# Reshaping a nanobody against a DUF4286 family protein

The target is a DUF4286 family protein from an Alphaproteobacteria bacterium.

Target sequence: MLYIVEIPIDGGDLTARMAQMRTWLDHLRYQPGALRSSSAGGKVVFRVEFMVEAEARAFAQAFGGRVLGAAAA

Starting nanobody, numbered sequentially like the target: QVQLQESGGGLVQAGGSLRLTCALSERSLGILTLGWFRQPPGKEREFVASLDLFRGRTHYTDSVKGRFTISRDNAENTLYLQMNSLKTEDTAVYYCAAAESVYFSGSREYDYWGQGTQVTVSS

Predicted starting complex, target first:
């Protein structure tokens, strides 16, 4: 089961936002499978893939994102 | 669209050093992984080194560990490969590559590739 968290990055310091995410994940010992970036309309959006729903939901709350509908396994 | 251009290749004697440079276009936002690959004569392209921009970690193939160093200059939007103690088996076309993803386990896939620069190490 794969849970994708979408986090929009609003033209701010991308390096700082990545460092905050990395530090948060490391502190809680959460390990996502992948992180993907895309840009549309001059904005960067991260999609972070988790194997654990609780971790995805916590990450989304911490960074102002949303969990996209869970994909069936 | 991200564009990559390698430079710094050339002919060097075994034991010598070269520094490869990869210039990324100004539209490199969203790049999360940078890497170097090489294609020796008559062989398939093989992985050399990578830089994970999310975790700030480097990765090297065994045959270059301790001799090659991958690095970047974010201000100049440039990726480097410092190659020391070169051997004849390092002779290859070297490619830089970039991806808009980071895989925390498993294989890495790259989205953008340069045209390559020739490195020739003579004995």
């Amino acid at each position: 089961m794969l849970y994708i968290v979408e986090i929009p990055i609003d033209g701010g310091d991308l390096t700082a936002r990545m460092a905050q995410m990395r530090t948060w994940l490391d502190h809680l010992r959460y390990q996502p499978g992948a992180l993907r970036s895309s840009s549309a309309g001059g904005k960067v959006v991260f999609r972070v893939e988790f194997m654990v729903e609780a971790e995805a939901r916590a990450f989304a709350q911490a960074f102002g994102g949303r969990v996209l509908g869970a994909a069936a396994a | 669209q991200v564009q990559l251009q390698e430079s710094g290749g050339g002919l060097v004697q075994a034991g010598g050093s070269l520094r490869l440079t990869c210039a990324l276009s100004e539209r490199s936002l969203g790049i999360l992984t940078l890497g170097w690959f090489r294609q020796p004569p008559g062989k398939e392209r093989e992985f050399v080194a990578s830089l994970d921009l999310f975790r700030g970690r480097t990765h090297y193939t065994d045959s270059v560990k301790g001799r090659f160093t991958i690095s970047r200059d974010n201000a100049e939007n440039t990726l480097y490969l410092q190659m020391n103690s070169l051997k004849t088996e390092d002779t290859a076309v070297y490619y830089c590559a970039a991806a808009e993803s980071v895989y925390f386990s498993g294989s890495r896939e790259y989205d953008y590739w340069g045209q390559g620069t020739q490195v020739t190490v003579s004995s």

Every structure and binding effect here is a computed prediction, not a measurement.

## Glutamate 100 to asparagine, serine 101 to alanine

In the nanobody's CDR3 loop, Glu100 hydrogen-bonds to target Ser37, and Ser101 rests against target Arg36. On this prediction, the swaps would make binding stronger, so they become the baseline.

Both positions keep their contacts, and binder Phe104 now reaches target Gln31. Smaller side chains may let the loop settle against the target strand, though neither swap can take the credit alone.

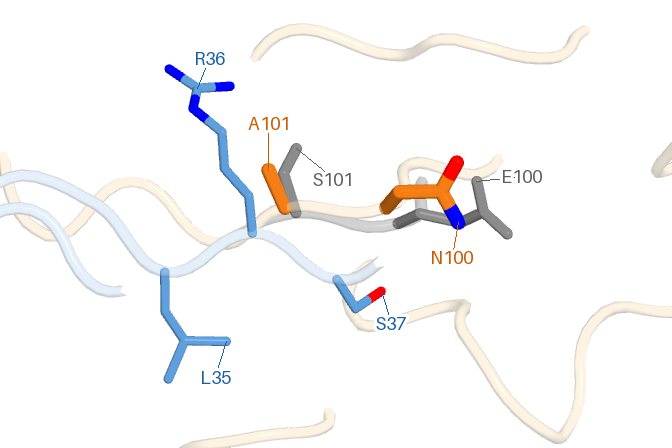
Glutamate 100 to asparagine and serine 101 to alanine beside target Arg36 and Ser37, with old side chains gray, new ones orange and target residues blue. Only one of the repeated predictions is pictured each time, with dashes for its possible hydrogen bonds; some don't hold up in repeat predictions, and the text doesn't count them.

## Leucine 29 to isoleucine, alanine 101 to glutamine

Leu29, in CDR1, touches target Gly42, while Ala101 meets target Arg36. The modelled complex is destabilized, and the baseline stays.

Ile29 shifts to target Val44, Gln101 still meets Arg36, and binder Phe104 loses target Gln31. Either swap may nudge the loops out of place.

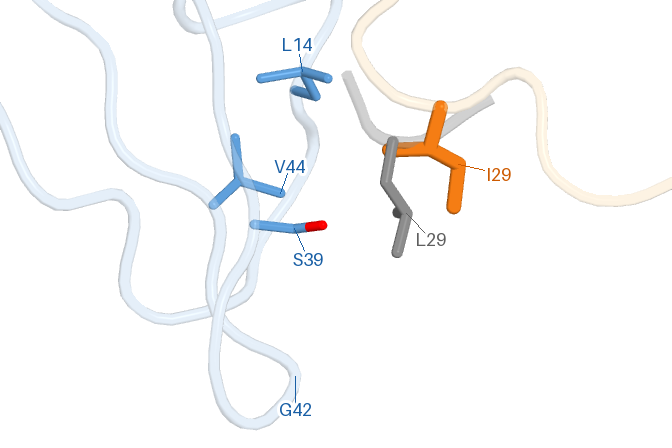
Leucine 29 to isoleucine near target Gly42 and Val44.

## Leucine 32 to asparagine, valine 102 to lysine

CDR1's Leu32 lies across target Leu35, Arg36 and Ser37, and Val102 pairs its backbone with Leu35. This candidate seems highly unfavorable to predicted binding and is dropped.

No reliable docked arrangement emerges. Putting polar and charged groups beside a hydrophobic patch is a plausible cause.

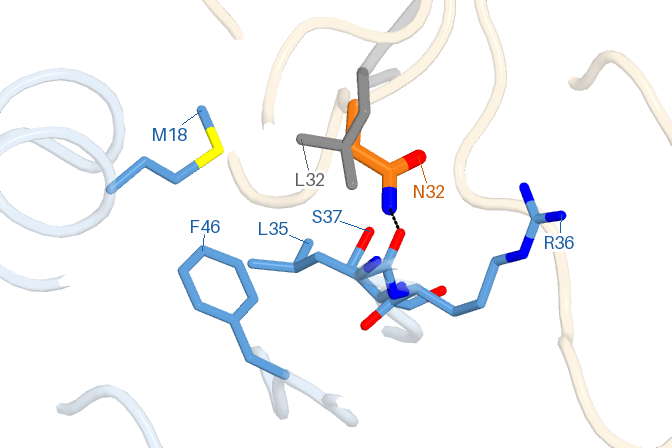
Leucine 32 to asparagine near target Leu35, Ser37 and Phe46.

## Glycine 30 to glutamine, tyrosine 103 to histidine

Gly30, in CDR1, makes a backbone hydrogen bond to target Ser37. Tyr103 leans on target Ala34 and Arg36, hydrogen-bonding to the latter. Following these swaps, the complex shows impaired predicted binding, so neither is kept.

Gln30 holds its bond and adds contact with Ser37, but His103 only grazes the target. The lost grip on Arg36 may outweigh the gain.

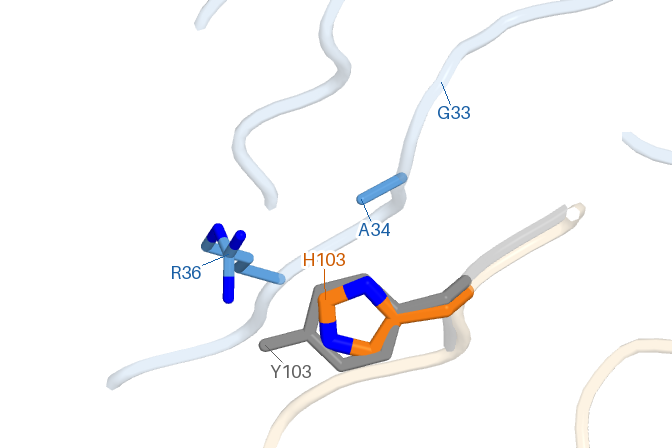
Tyrosine 103 to histidine beside target Ala34 and Arg36.

## Serine 28 to glutamate, tyrosine 103 to tryptophan

CDR1's Ser28 has no lasting target contact, while Tyr103 holds target Ala34 and Arg36. Applied to the baseline, the pair is predicted to be roughly binding-neutral and is not adopted.

Trp103 makes only glancing contact, but Glu28 hydrogen-bonds to target Ser39 and binder Leu29 picks up target Val44. Gains in CDR1 may offset losses in CDR3.

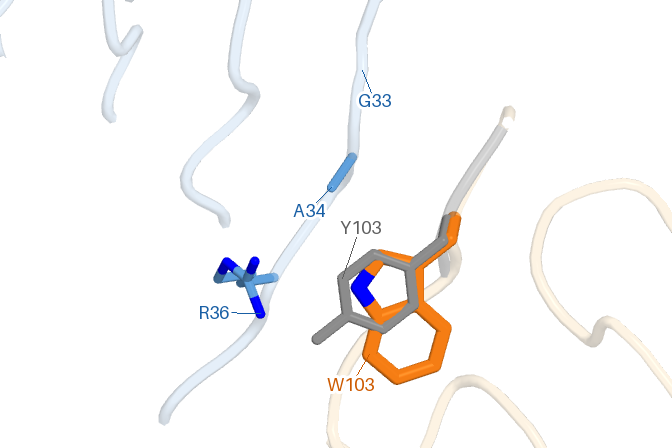
Tyrosine 103 to tryptophan beside target Ala34 and Arg36.

## Leucine 53 to proline, alanine 101 to arginine

Leu53, in CDR2, brushes target Met18, and Ala101 sits against target Arg36. On this prediction, binding would be much weaker, so the baseline stands.

The nanobody cannot be placed with confidence. Proline could distort CDR2, and Arg101 would bring a bulky positive charge next to the target's own arginine.

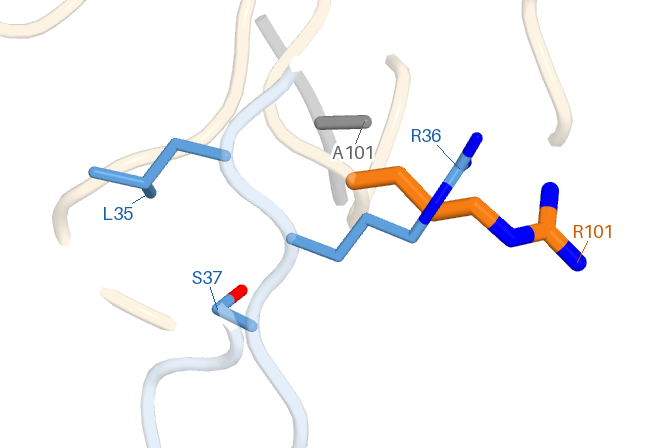
Alanine 101 to arginine, laid onto the baseline's pose near target Arg36.

## Valine 102 to proline, tyrosine 103 to phenylalanine

Val102 pairs with the backbone of target Leu35, and Tyr103 hydrogen-bonds to target Arg36. The swaps greatly destabilize the modelled complex and are discarded.

The binding geometry is left uncertain. Proline has no backbone NH and phenylalanine no hydroxyl, so both hydrogen bonds may be at risk.

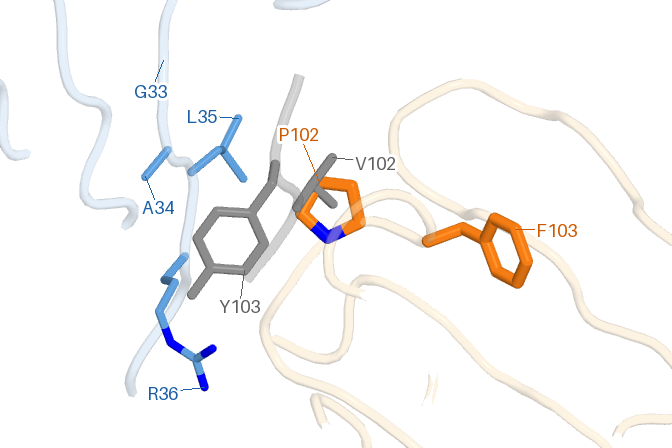
Valine 102 to proline and tyrosine 103 to phenylalanine along target Gly33 to Arg36.

## Leucine 32 to isoleucine, phenylalanine 104 to tyrosine

Leu32 covers target Leu35 to Ser37. Phe104 spans target Gln31 to Leu35 and pairs its backbone with Gly33. The candidate appears unfavorable to predicted binding and is set aside.

Ile32 trades target Ser37 for Phe46, and Tyr104 has no stable contact. Binder Val102 loses its backbone bond and Tyr103 its packing. Perhaps the added hydroxyl fits poorly and lifts CDR3 away.

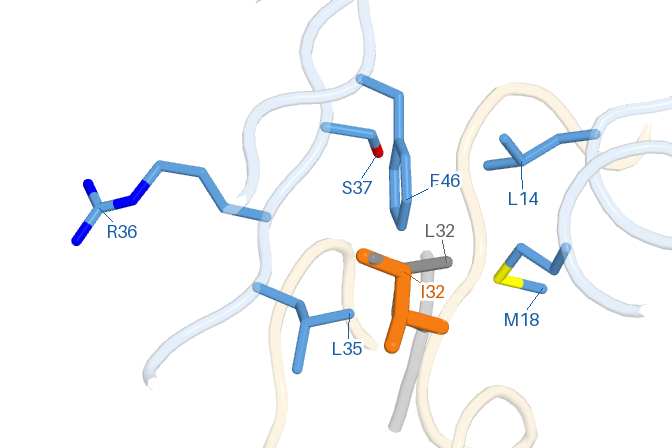
Leucine 32 to isoleucine near target Leu35, Ser37 and Phe46.

## Leucine 53 to lysine, phenylalanine 104 to leucine

Leu53 skims target Met18, while Phe104 covers target Gln31 to Leu35. With these swaps, computed binding is impaired, and the baseline remains.

Lys53 is just as peripheral. Leu104 keeps the backbone bond but touches only target Gly33, suggesting that the ring's broad coverage is useful.

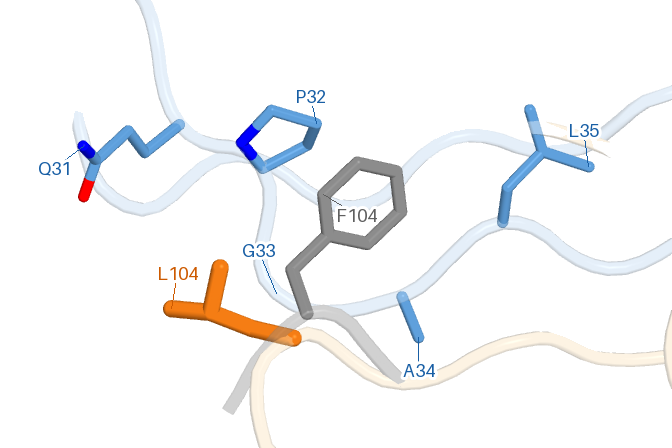
Phenylalanine 104 to leucine along target Gln31 to Leu35.

## Glycine 56 to glutamate, serine 105 to isoleucine

CDR2's Gly56 makes no persistent contact, and CDR3's Ser105 only grazes target Gln31 and Gly33. Applied to the baseline, the pair favors predicted binding and is carried forward.

Glu56 forms a salt bridge with Arg22 on the target's helix. Ile105 settles against target Gln31 and Gly33, adding a backbone bond to Gly33. Either gain could outweigh the contacts lost between binder Leu32 and target Arg36, and binder Phe104 and target Gln31.

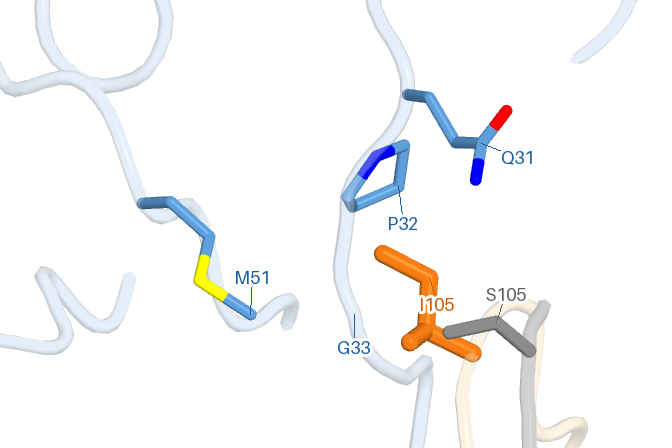
Serine 105 to isoleucine near target Gln31 and Gly33.

## Asparagine 100 to glutamate, alanine 101 to leucine

Asn100 hydrogen-bonds to target Ser37, and Ala101 touches target Arg36. These swaps are predicted to make binding far weaker and are not kept.

Glu100 retains only the backbone pairing, and Leu101 still meets Arg36. Binder Tyr103 loses its bond to Arg36, and Ile105 lets go of target Gly33. Since the starting design accommodates Glu100, leucine's bulk is a suspect, though it is not tested alone.

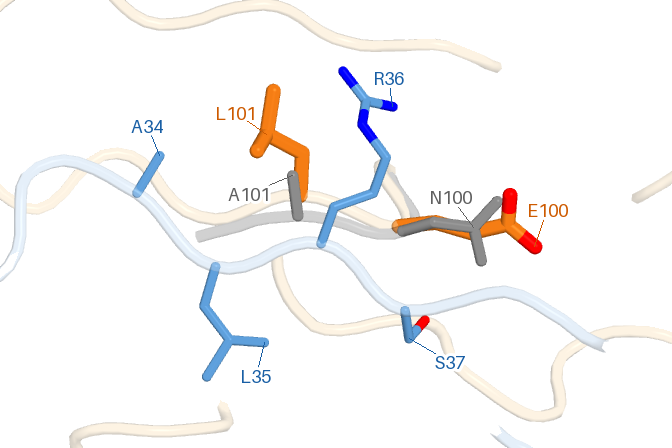
Asparagine 100 to glutamate and alanine 101 to leucine beside target Arg36 and Ser37.

## Phenylalanine 104 to proline, isoleucine 105 to phenylalanine

Phe104 covers target Pro32 to Leu35, Ile105 touches target Gln31 and Gly33, and both pair with Gly33's backbone. The modelled complex is about as stable as before, so the baseline stays.

Pro104 touches only Gly33 and Phe105 disengages, while binder Arg55 gains hydrogen bonds to the backbone of target Pro32 and Gly33. That may compensate, but the contacts do not fully explain the tie.

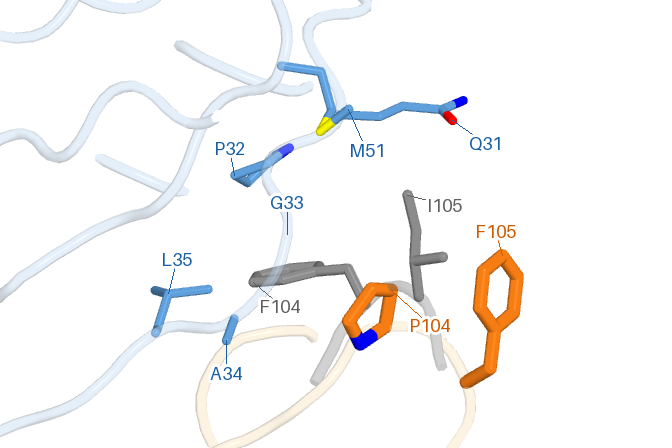
Phenylalanine 104 to proline and isoleucine 105 to phenylalanine near target Gln31 to Leu35.

## Arginine 27 to threonine, phenylalanine 54 to valine

CDR1's Arg27 has no regular target contact. CDR2's Phe54 nestles among target Met18, Met21, Arg22, Leu25 and Leu35. The pair looks strongly unfavorable to predicted binding and is dropped.

Thr27 also stays clear. Val54 keeps a backbone bond to Arg22 but packs against only Met18 and Leu35, probably underfilling this hydrophobic pocket.

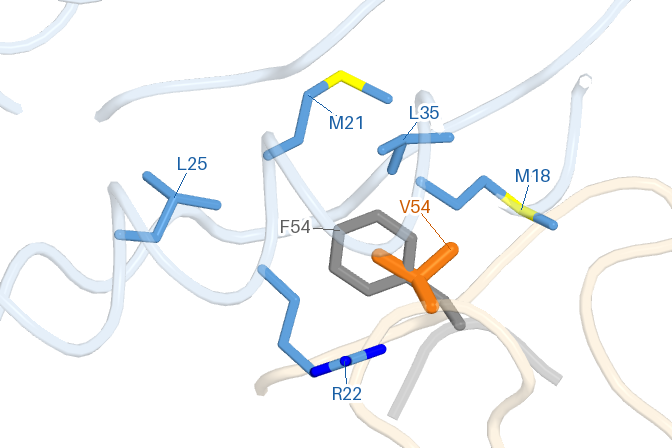
Phenylalanine 54 to valine among target Met18, Met21, Arg22, Leu25 and Leu35.

## Phenylalanine 54 to methionine, tyrosine 103 to histidine

Phe54 fills the pocket between the target's helix and strand, while Tyr103 holds target Ala34 and Arg36. After these swaps, the complex shows severely impaired predicted binding, and the baseline holds.

His103 preserves both contacts this time, but Met54 no longer packs against target Arg22 or Leu25. A flexible chain seems a poor substitute for the flat ring.

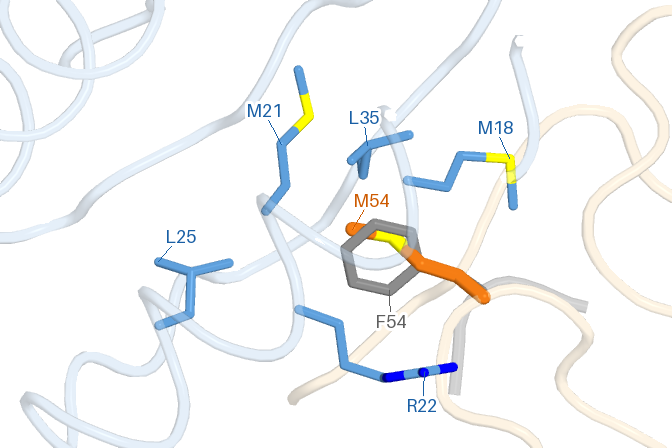
Phenylalanine 54 to methionine among target Met18, Met21, Arg22, Leu25 and Leu35.

## Arginine 27 to leucine, phenylalanine 54 to tyrosine

Arg27 sits outside the interface, and Phe54 occupies the pocket lined by target Met18, Met21 and Leu25. Applied to the baseline, the swaps heavily disfavor predicted binding and are discarded.

No trustworthy complex emerges. The pocket may have neither room nor a partner for tyrosine's hydroxyl, although Leu27 could also contribute.

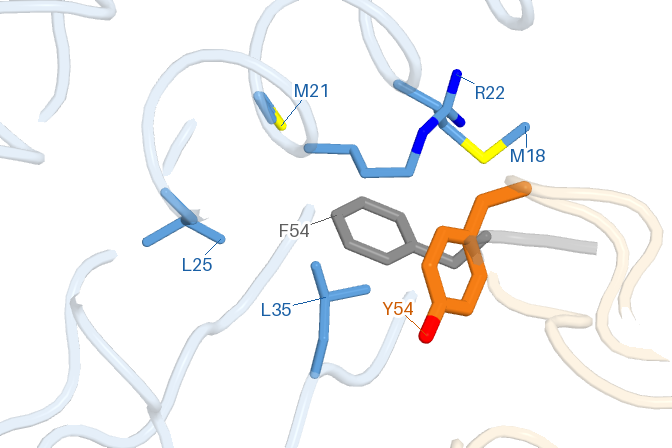
Phenylalanine 54 to tyrosine, laid onto the baseline's pose near target Met18, Met21 and Leu25.

## Phenylalanine 104 to tryptophan, glutamate 109 to serine

Phe104 lies along target Pro32 to Leu35, while CDR3's Glu109 has no steady partner. On this prediction, the swaps would make binding stronger, and both join the baseline.

Trp104 keeps the backbone bond to target Gly33 and extends to Gln31, and binder Val102 now packs against target Leu35. Ser109 stays uninvolved. The larger ring is a plausible explanation, but removing Glu109's charge may matter too.

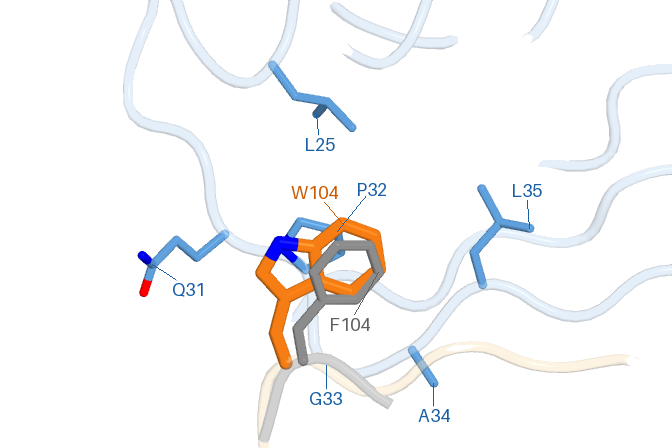
Phenylalanine 104 to tryptophan near target Leu25 and Gln31 to Leu35.

## The resulting design

The best design carries Glu56, Asn100, Ala101, Trp104, Ile105 and Ser109. Its interface is confidently modelled, and its predicted binding is far better than the starting nanobody's.

Final sequence: QVQLQESGGGLVQAGGSLRLTCALSERSLGILTLGWFRQPPGKEREFVASLDLFRERTHYTDSVKGRFTISRDNAENTLYLQMNSLKTEDTAVYYCAAANAVYWIGSRSYDYWGQGTQVTVSS

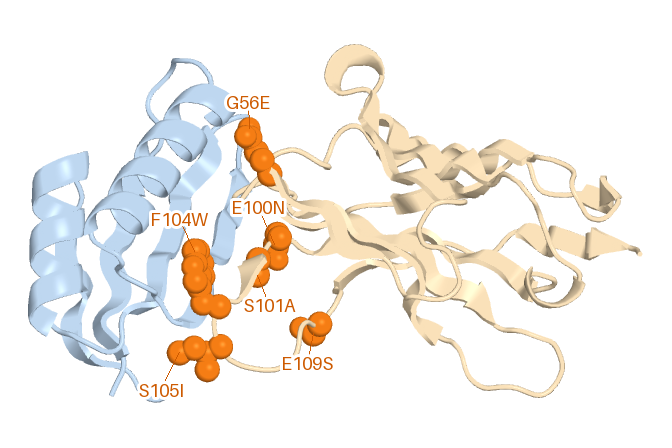
The final complex, with the target pale blue, the binder pale orange and changed side chains as orange spheres.

## What this target wants

Swaps were tested in pairs, so preferences at single positions are inferences. The predictions favor a CDR3 that runs along the target strand, pairing binder positions 100, 102, 104 and 105 with the backbone of target Ser37, Leu35 and Gly33. Along that loop they favor Asn100, a small residue at 101, valine at 102, tyrosine at 103 to hold target Arg36, a broad hydrophobic ring at 104 and isoleucine at 105.

Elsewhere they favor phenylalanine at binder position 54 in the hydrophobic pocket, glutamate at 56 facing target Arg22, and leucine at 32 against target Leu35 and Phe46. Binder Leu29 and Gly30 support the interface around target Ser37 to Val44.

The predictions argue most strongly against replacing Phe54. They also discourage bulk at 101, a polar residue at 32, lysine or proline at 102, proline at 53, and tyrosine or leucine at 104.